The target is a restriction endonuclease, a DNA-cutting enzyme, from Clostridia. The binding site lies mostly along a helix, with neighbouring loop and strand residues.

Target sequence: MEEIRRVERAICALRTGPGQTEMQLHAQVARALAEAGLEAEHEANLGGGRRIDFLCGGVGVEVKRGKPVRGALLRQLARYAQSDAIRGIVLVVERSAHLPATVGGKPVRVVSLNRQWGISLP

The binder is a nanobody (VHH) with this starting sequence: QVQLQESGGGLVQAGGSLRLSCTTSGLTTRNIIDSWFRQAPGEEREFVGAIFWSGSRTDYADSVKGRFTISRDNAKNTFYLQMNSLKTEDTAVYYCAAFVLNVRSAGDPYDYWGQGTQVTVSS

Backbone model:
């Protein structure tokens, strides 16, 4: 679906520096989505006590600083995927994460923010 | 339009406490990030801390963790910076800033800034 690729593309354009707080990163992600013409809800309620960092159409966006524990992360994403509001998930991490292409039958994309100046050279 | 106004600055002795307030008006969305920054003469503006409108998360610069606390009262459209155990290096102009979701802007990630309030910590 083009929807999830648009969200992924918007976030991939981010450039972050050292010393960013999690809150500053949320602001940068929100701005990146808005600059791409994508409307989002911050801290979106998915029902059943579930809250995701952003909901952009049918695309959920979750921001994780540091090194997430893979098992806990997969359980969290699976809970989000249970929601009918979610058609796909974009995970934004500071470091690479290896996740299956789908969770709960819904596509998952990973954007790694550890890309720096010079890392994006051809 | 959204306007932010700081209050509560002043002169305080080292080891003392001070509470800053930032009152917002004209806000049209609920899902925002509210922050405090500070700038000492000749220095770059430094992040102090931030809070989500919901109150679900707060973050702080390492230099103030354990001493400063951000809180909010959404009924009053106000958020606060409680500063304890103040040090002379905390002397600065303190600014509040607000980020509003779904605003296209080429500028600073924060859309609105207050005018600043001076905090001076004497030894």
């Amino acid at each position: 679906m083009e929807e999830i690729r648009r969200v992924e593309r918007a976030i991939c354009a981010l450039r972050t520096g050292p010393g960013q707080t999690e809150m500053q990163l949320h602001a940068q992600v929100a701005r990146a989505l808005a600059e791409a013409g994508l409307e989002a809800e911050h801290e979106a309620n998915l029902g059943g006590g579930r809250r995701i960092d952003f909901l952009c159409g049918g695309v959920g966006v979750e921001v994780k600083r540091g090194k997430p524990v893979r098992g806990a992360l997969l359980r969290q994403l699976a809970r989000y995927a249970q929601s009918d509001a979610i058609r796909g998930i974009v995970l934004v991490v500071e470091r690479s994460a290896h996740l299956p292409a789908t969770v709960g039958g819904k596509p998952v994309r990973v954007v790694s923010l550890n890309r720096q100046w010079g890392i994006s050279l051809p | 339009q959204v306007q932010l106004q700081e209050s509560g600055g002043g002169l305080v002795q080292a080891g003392g406490s001070l509470r800053l307030s930032c009152t917002t008006s004209g806000l049209t969305t609920r899902n925002i990030i509210d922050s405090w920054f500070r700038q000492a003469p000749g220095e770059e503006r430094e992040f102090v801390g931030a809070i989500f409108w919901s109150g679900s998360r707060t973050d702080y610069a390492d230099s103030v963790k354990g001493r400063f606390t951000i809180s909010r009262d959404n009924a009053k459209n106000t958020f606060y910076l409680q500063m304890n155990s103040l040090k002379t290096e905390d002397t600065a102009v303190y600014y509040c800033a607000a980020f509003v979701l779904n605003v296209r802007s080429a500028g600073d990630p924060y859309d609105y800034w207050g005018q600043g309030t001076q905090v001076t910590v004497s030894s």

On the target, the helical part of the site runs from E22 to E35. Loops contribute T21, G37, H42 and E43, while R51 and D53 are strand residues. Numbering is sequential along each chain and follows no antibody scheme. All structures and outcomes here are computed predictions, untested by experiment. Each trial edits the best binder so far, called the baseline.

Trial 1 makes R57K in CDR2. The starting design has no reliable placement on the target, so the contacts of R57 are unknown. Is the variant predicted to bind worse than the baseline?

Result: No, it is predicted to bind better, and the edit is kept. A defined pose emerges, with K57 against target E22 and M23. Lysine keeps the positive charge, and its smaller tip may fit more easily.

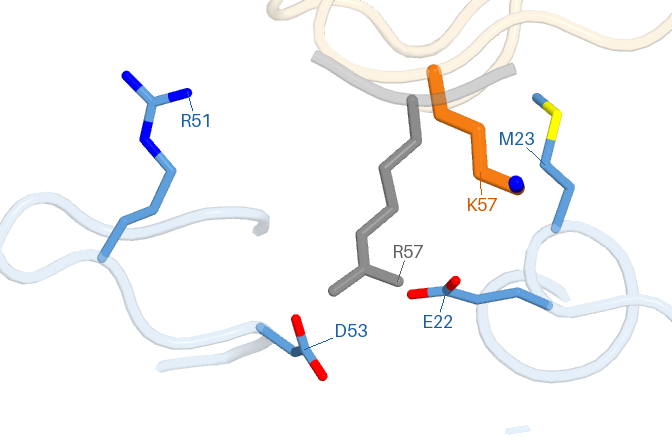
R57K near target E22, M23, R51 and D53, with the old side chain gray, the new one orange and target residues blue. The close-ups each come from a single predicted structure, whose polar contacts are dashed; the text goes by what most predictions agree on, which may be fewer bonds.

Trial 2 makes S105W in CDR3, where serine grazes target R31 and E35. Good idea or bad idea for binding?

Result: Bad idea; predicted binding drops, and the baseline stays. The variant has no dependable pose. The bulky indole may be hard to accommodate at this edge of the interface.

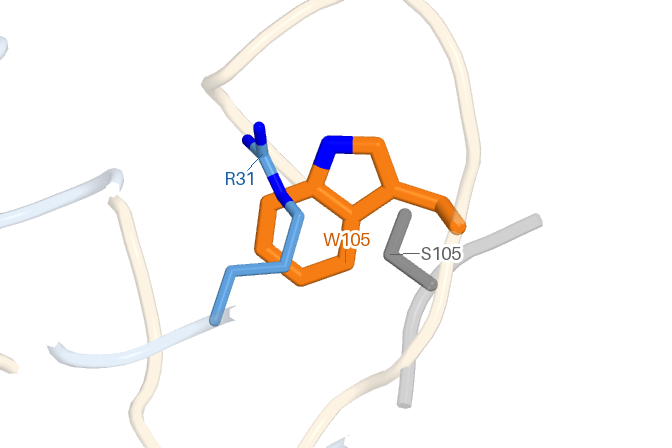
S105W beside target R31.

Trial 3 pairs D59P in CDR2 with R104S in CDR3. D59 lightly contacts target T21 and M23. R104 rests on target A34 and E35 and hydrogen-bonds to the A34 backbone. How does the variant fare against the baseline?

Result: It fares worse in the prediction and is dropped, its placement uncertain. Proline may distort CDR2, and serine probably lacks arginine's reach, but the two effects cannot be separated.

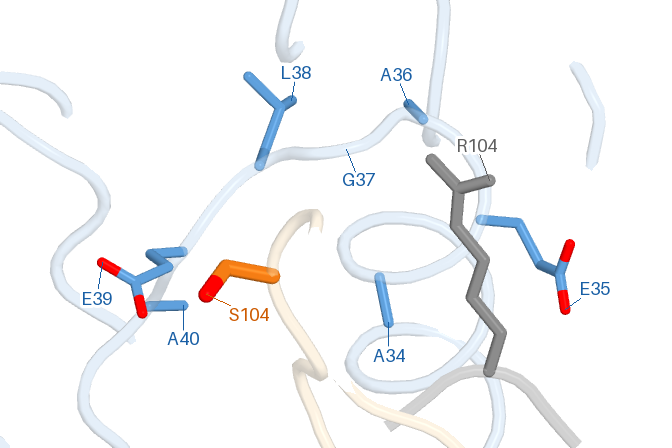
R104S superimposed on the earlier pose, with target residues A34 through A40.

Trial 4 makes R104N alone, replacing the same CDR3 arginine that meets target A34 and E35. What is the expected affinity change?

Result: A decrease is expected, so R104 stays. No clear pose is found. Asparagine can form hydrogen bonds but is probably too short to reach the end of the target helix.

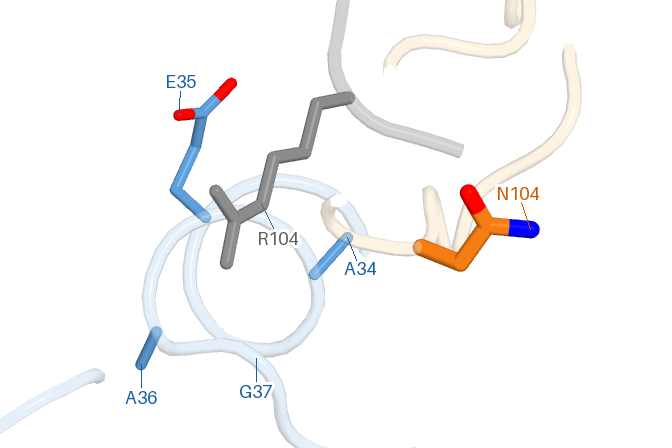
R104N superimposed on the earlier pose, with target A34, E35, A36 and G37.

Trial 5 combines S54A and S56T in CDR2, where both serines hydrogen-bond to target E43. Is the variant predicted to bind worse than the baseline?

Result: Yes, predicted binding is worse, and both serines stay. The variant cannot be placed reliably. Alanine removes a hydroxyl and threonine adds a methyl beside one, so either could disturb bonding to the carboxylate.

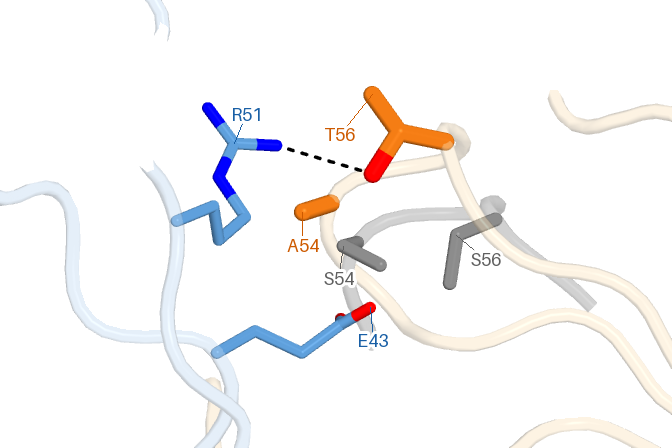
S54A and S56T near target E43 and R51.

Trial 6 makes L101H in CDR3, where leucine lies against target A40, E41 and H42. Is that a good or bad idea for binding?

Result: A bad one; predicted binding falls sharply, and L101 stays. No convincing pose remains. The patch probably prefers a nonpolar side chain to a polar ring that needs hydrogen-bond partners.

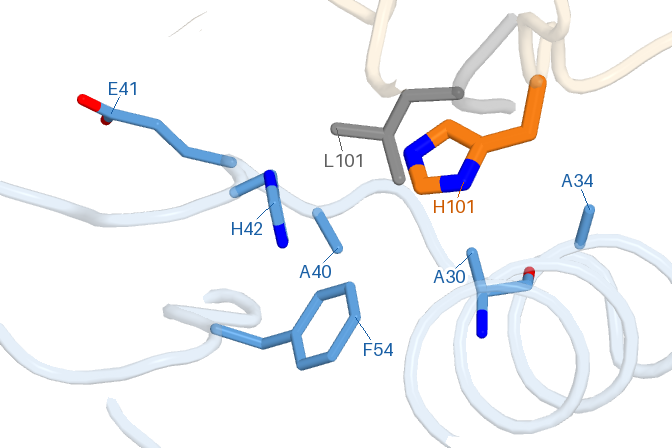
L101H superimposed on the earlier pose, with target A30, A34, A40, E41, H42 and F54.

Trial 7 pairs F52S in CDR2 with F99L in CDR3. F52 contacts target M23, H26, H42 and E43, while F99 covers target A27, A30 and R31. How does this variant compare with the baseline?

Result: It is predicted to fare better and becomes the baseline. S52 touches target M23 and hydrogen-bonds to target E43, while L99 just brushes target A27. Binder N31 gains hydrogen bonds to the target backbone at A40 and H42, and the backbone of binder W53 bonds to target E43. Some packing by binder I32, L101 and R104 is lost. Smaller side chains may let the loops settle into better polar contacts, though neither edit is tested alone.

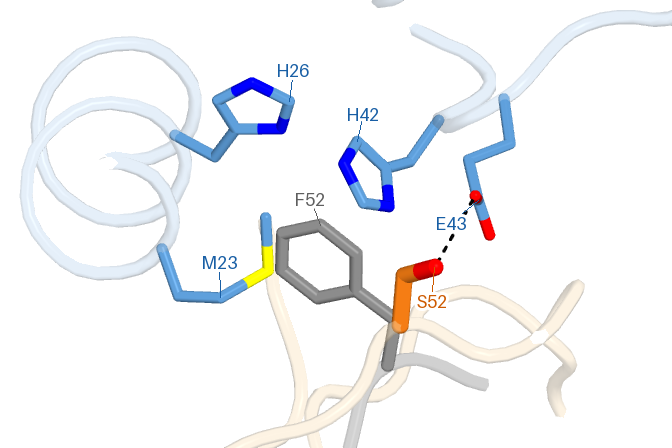
F52S among target M23, H26, H42 and E43.

Trial 8 makes S52H and D59H in CDR2. S52 meets target M23 and E43. D59 now lies against target T21 and M23, hydrogen-bonding to T21 and to the target backbone at E22 and M23. What affinity change is expected?

Result: A large predicted decrease, so neither edit is kept. The pose becomes uncertain. Aspartate suits the exposed backbone NH groups at the start of a helix, a role histidine probably fills poorly. A ring at position 52 may also crowd target E43.

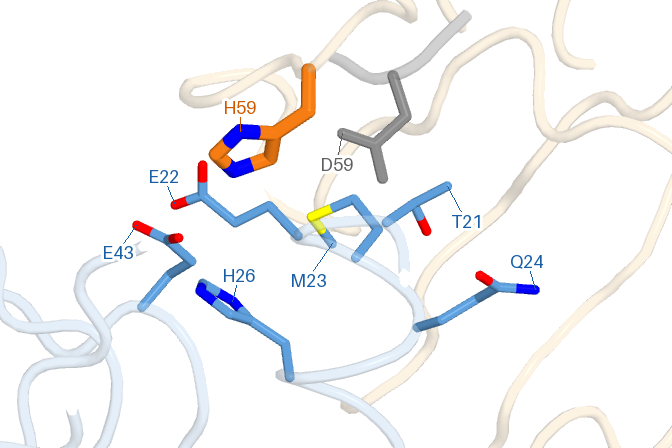
D59H with target T21, E22, M23, Q24, H26 and E43.

Trial 9 combines I33A in CDR1 with L99E in CDR3. I33 leans on target M23, and L99 skims target A27. Is predicted binding worse than the baseline's?

Result: Yes, it is predicted to be far worse, and the pair is discarded. No trustworthy pose is found. Alanine may leave a gap, while glutamate may bring an unpaired charge against a nonpolar surface.

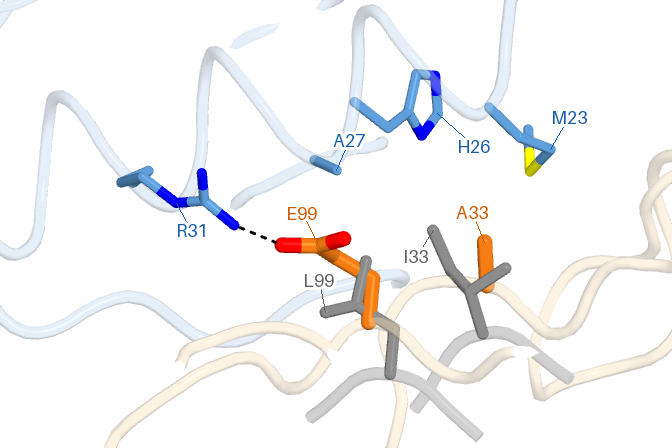
I33A and L99E near target M23, H26, A27 and R31.

Trial 10 makes S105T in CDR3, where serine now grazes only target R31. Good idea or bad idea?

Result: Neither, really. Predicted binding holds about steady, and the baseline keeps S105. T105 hydrogen-bonds to target R31 through its backbone, so the added methyl probably contributes little.

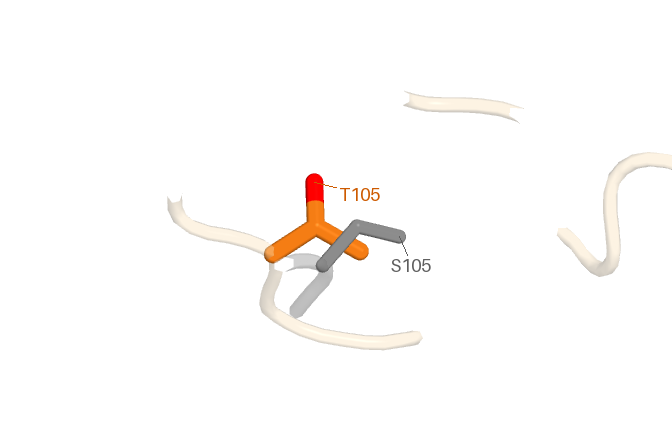
S105T, with no target residue near enough to be drawn.

Trial 11 pairs I33V in CDR1 with S105D in CDR3. I33 sits against target M23, and S105 lightly touches target R31. How does the variant fare?

Result: It fares far worse in the prediction, lacks a reliable pose and is dropped. Valine may loosen the packing, or aspartate may be repelled by nearby target E35. Either edit could be responsible.

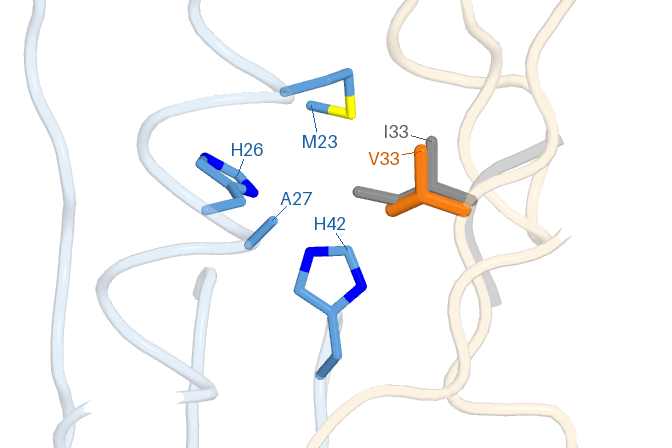
I33V with target M23, H26, A27 and H42.

Trial 12 makes K57Y in CDR2 and N102Y in CDR3. K57 lies along target E22, M23 and H26 and forms salt bridges with target E22 and D53. N102 hydrogen-bonds to the backbone of target A40. What is the expected affinity change?

Result: A decrease is expected, and the baseline stands. The variant's placement is unclear. Tyrosine cannot replace lysine's charge beside the acidic patch, which may explain the loss, though added bulk at position 102 could also matter.

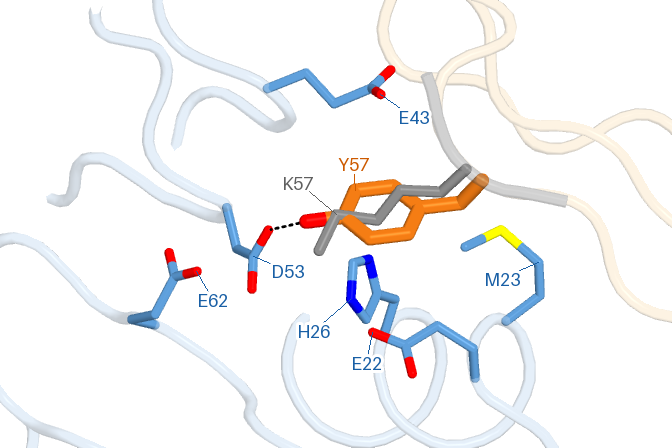
K57Y with target E22, M23, H26, E43, D53 and E62.

Trial 13 makes G107P and P109V in CDR3, where neither original residue contacts the target consistently. Is the variant predicted to bind worse than the baseline?

Result: No, it is predicted to bind better, and both edits carry forward. V109 rests on target A27 and Q28, and its backbone hydrogen-bonds to target R31. P107 makes no lasting contact. Binder I33 gains packing against target H26 and H42, and framework F47 reaches target T21, while binder S54, K57 and L101 lose some packing. Moving the proline may reshape the loop so that valine meets the helix.

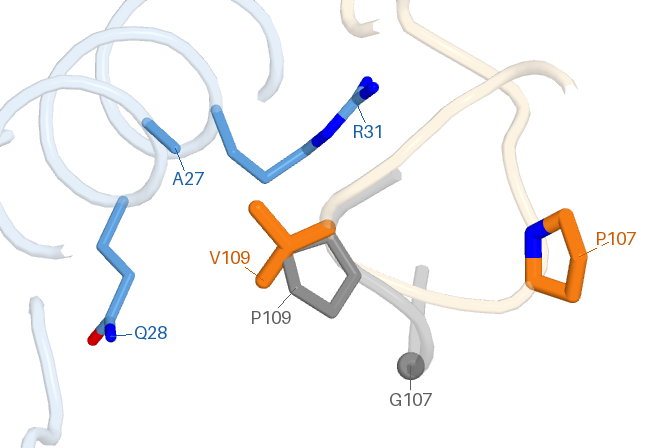
G107P and P109V near target A27, Q28 and R31, with the earlier binder overlaid on the variant's pose.

Trial 14 makes D108E and D111E in CDR3. D108 brushes target R31, and D111 forms a salt bridge with it. Good idea or bad idea for binding?

Result: Bad idea; modelled binding drops, and both aspartates stay. Neither glutamate holds a target contact. Binder I33 and F47 lose their recent gains, although binder S54 and L101 recover some packing. Since the charges are unchanged, side-chain length probably matters.

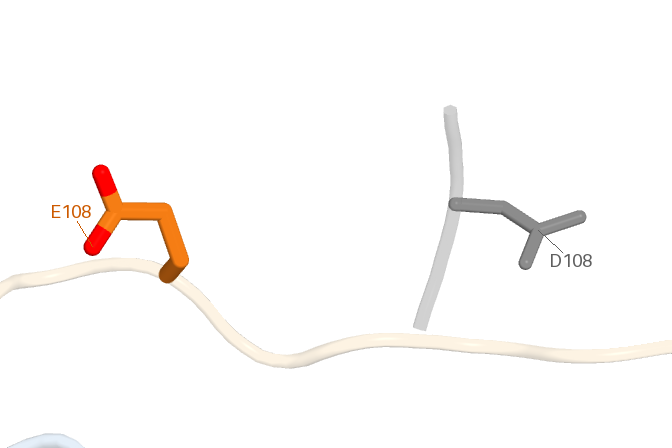
D108E, with the earlier binder overlaid on the variant's pose and no target residue close enough to show.

Trial 15 combines V100S and V103T in CDR3. V100 has no consistent target contact, while the V103 backbone hydrogen-bonds to target R31. How does the variant fare against the baseline?

Result: It is predicted to fare better and becomes the baseline. S100 still lacks a steady contact, and T103 keeps the backbone bond. Binder I32, I33 and L101 gain packing against target H42, A27 and R31, respectively. Binder N31 loses its bonds to the target backbone, and binder S52 loses packing against target E43. The edited residues' own contacts do not explain the gain; polar side chains may simply suit these loop positions.

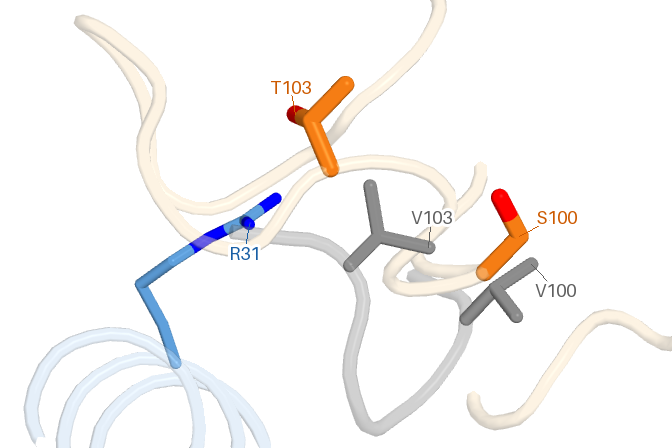
V100S and V103T with target R31.

Trial 16 makes Y110K and D111E in CDR3. Y110 skims target A27 and R31, and D111 makes its salt bridge to target R31. What change in affinity is expected?

Result: A large predicted decrease, so the edits are dropped. The pose shifts, leaving K110 without a steady contact and E111 only grazing target R31. CDR2 gains contacts with target E22 and E43, but binder F47 and L101 lose packing. The lost salt bridge may contribute, as may a new positive charge near target R31.

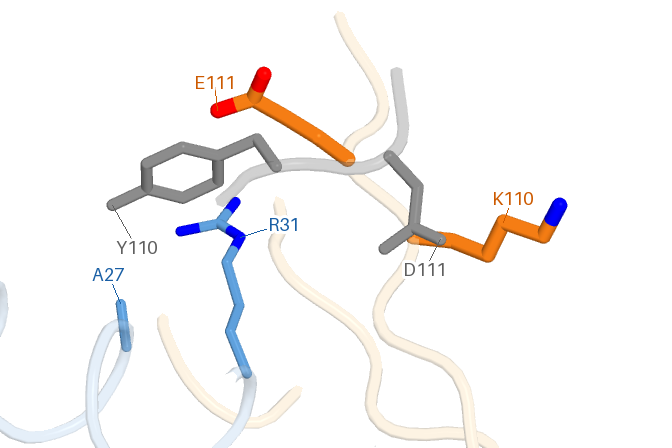
Y110K and D111E near target A27 and R31.

Trial 17 pairs S105R with D111E in CDR3. S105 lightly contacts target R31 and E35, and D111 pairs with target R31. Is the variant predicted to bind worse than the baseline?

Result: Yes, predicted binding is far worse, and the baseline stays. The binder shifts, with R105 just touching target R31 and E111 holding no contact. Binder R30 gains a salt bridge to target E41 and binder N31 regains its hydrogen bonds, but binder I32 and I33 lose packing. Every variant containing D111E loses the salt bridge to target R31, which suggests a shared cause, although that edit is never tested alone.

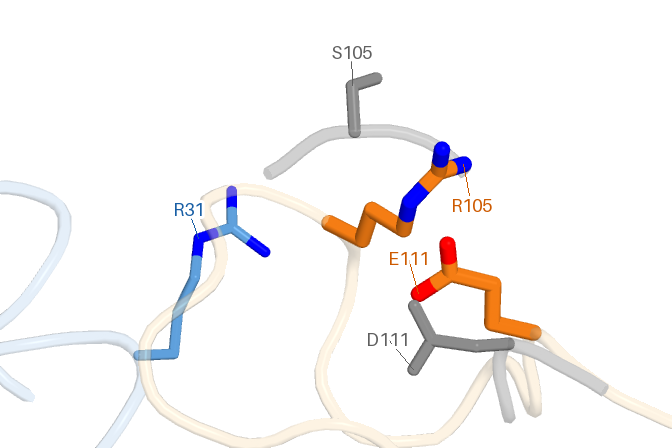
S105R and D111E near target R31, with the earlier binder overlaid on the variant's pose.

The best design is the one from trial 15, carrying F52S, R57K, F99L, V100S, V103T, G107P and P109V. It has a confidently modelled interface and is predicted to bind far better than the starting design.

Final sequence: QVQLQESGGGLVQAGGSLRLSCTTSGLTTRNIIDSWFRQAPGEEREFVGAISWSGSKTDYADSVKGRFTISRDNAKNTFYLQMNSLKTEDTAVYYCAALSLNTRSAPDVYDYWGQGTQVTVSS

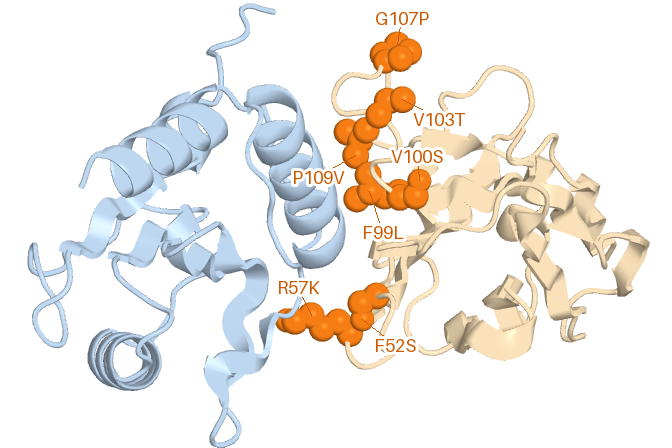
The whole final complex, with the target pale blue, the binder pale orange and side chains that differ from the start as orange spheres.

The predictions favor a binder that lays nonpolar side chains along the target helix. Binder I33 and A50 cover target M23, binder I33, L99 and V109 surround target A27, and binder L101 lies across target A30, R31 and A34. At the margins, binder I32 meets target H42, and framework F47 meets target T21 and Q24.

Around that core, they favor polar groups of suitable length. In CDR2, small serines at 52, 54 and 56 hydrogen-bond to target E43, K57 pairs with target E22, and D59 caps the start of the helix. In CDR3, the long R104 reaches target A34 and G37, while D111 and the backbones of binder residues 103, 104 and 109 hold target R31. Binder positions without steady contacts are also worth varying, since they may shape the loop.

The predictions disfavor histidine at binder position 101, a shorter side chain at 104 and tryptophan at 105. On the less direct evidence of paired edits, they also argue against shrinking I33, restoring a ring at 52, altering S54 and S56, removing the charge at 57 or 59, adding charge at 99, 105 or 110, and lengthening D111 to glutamate.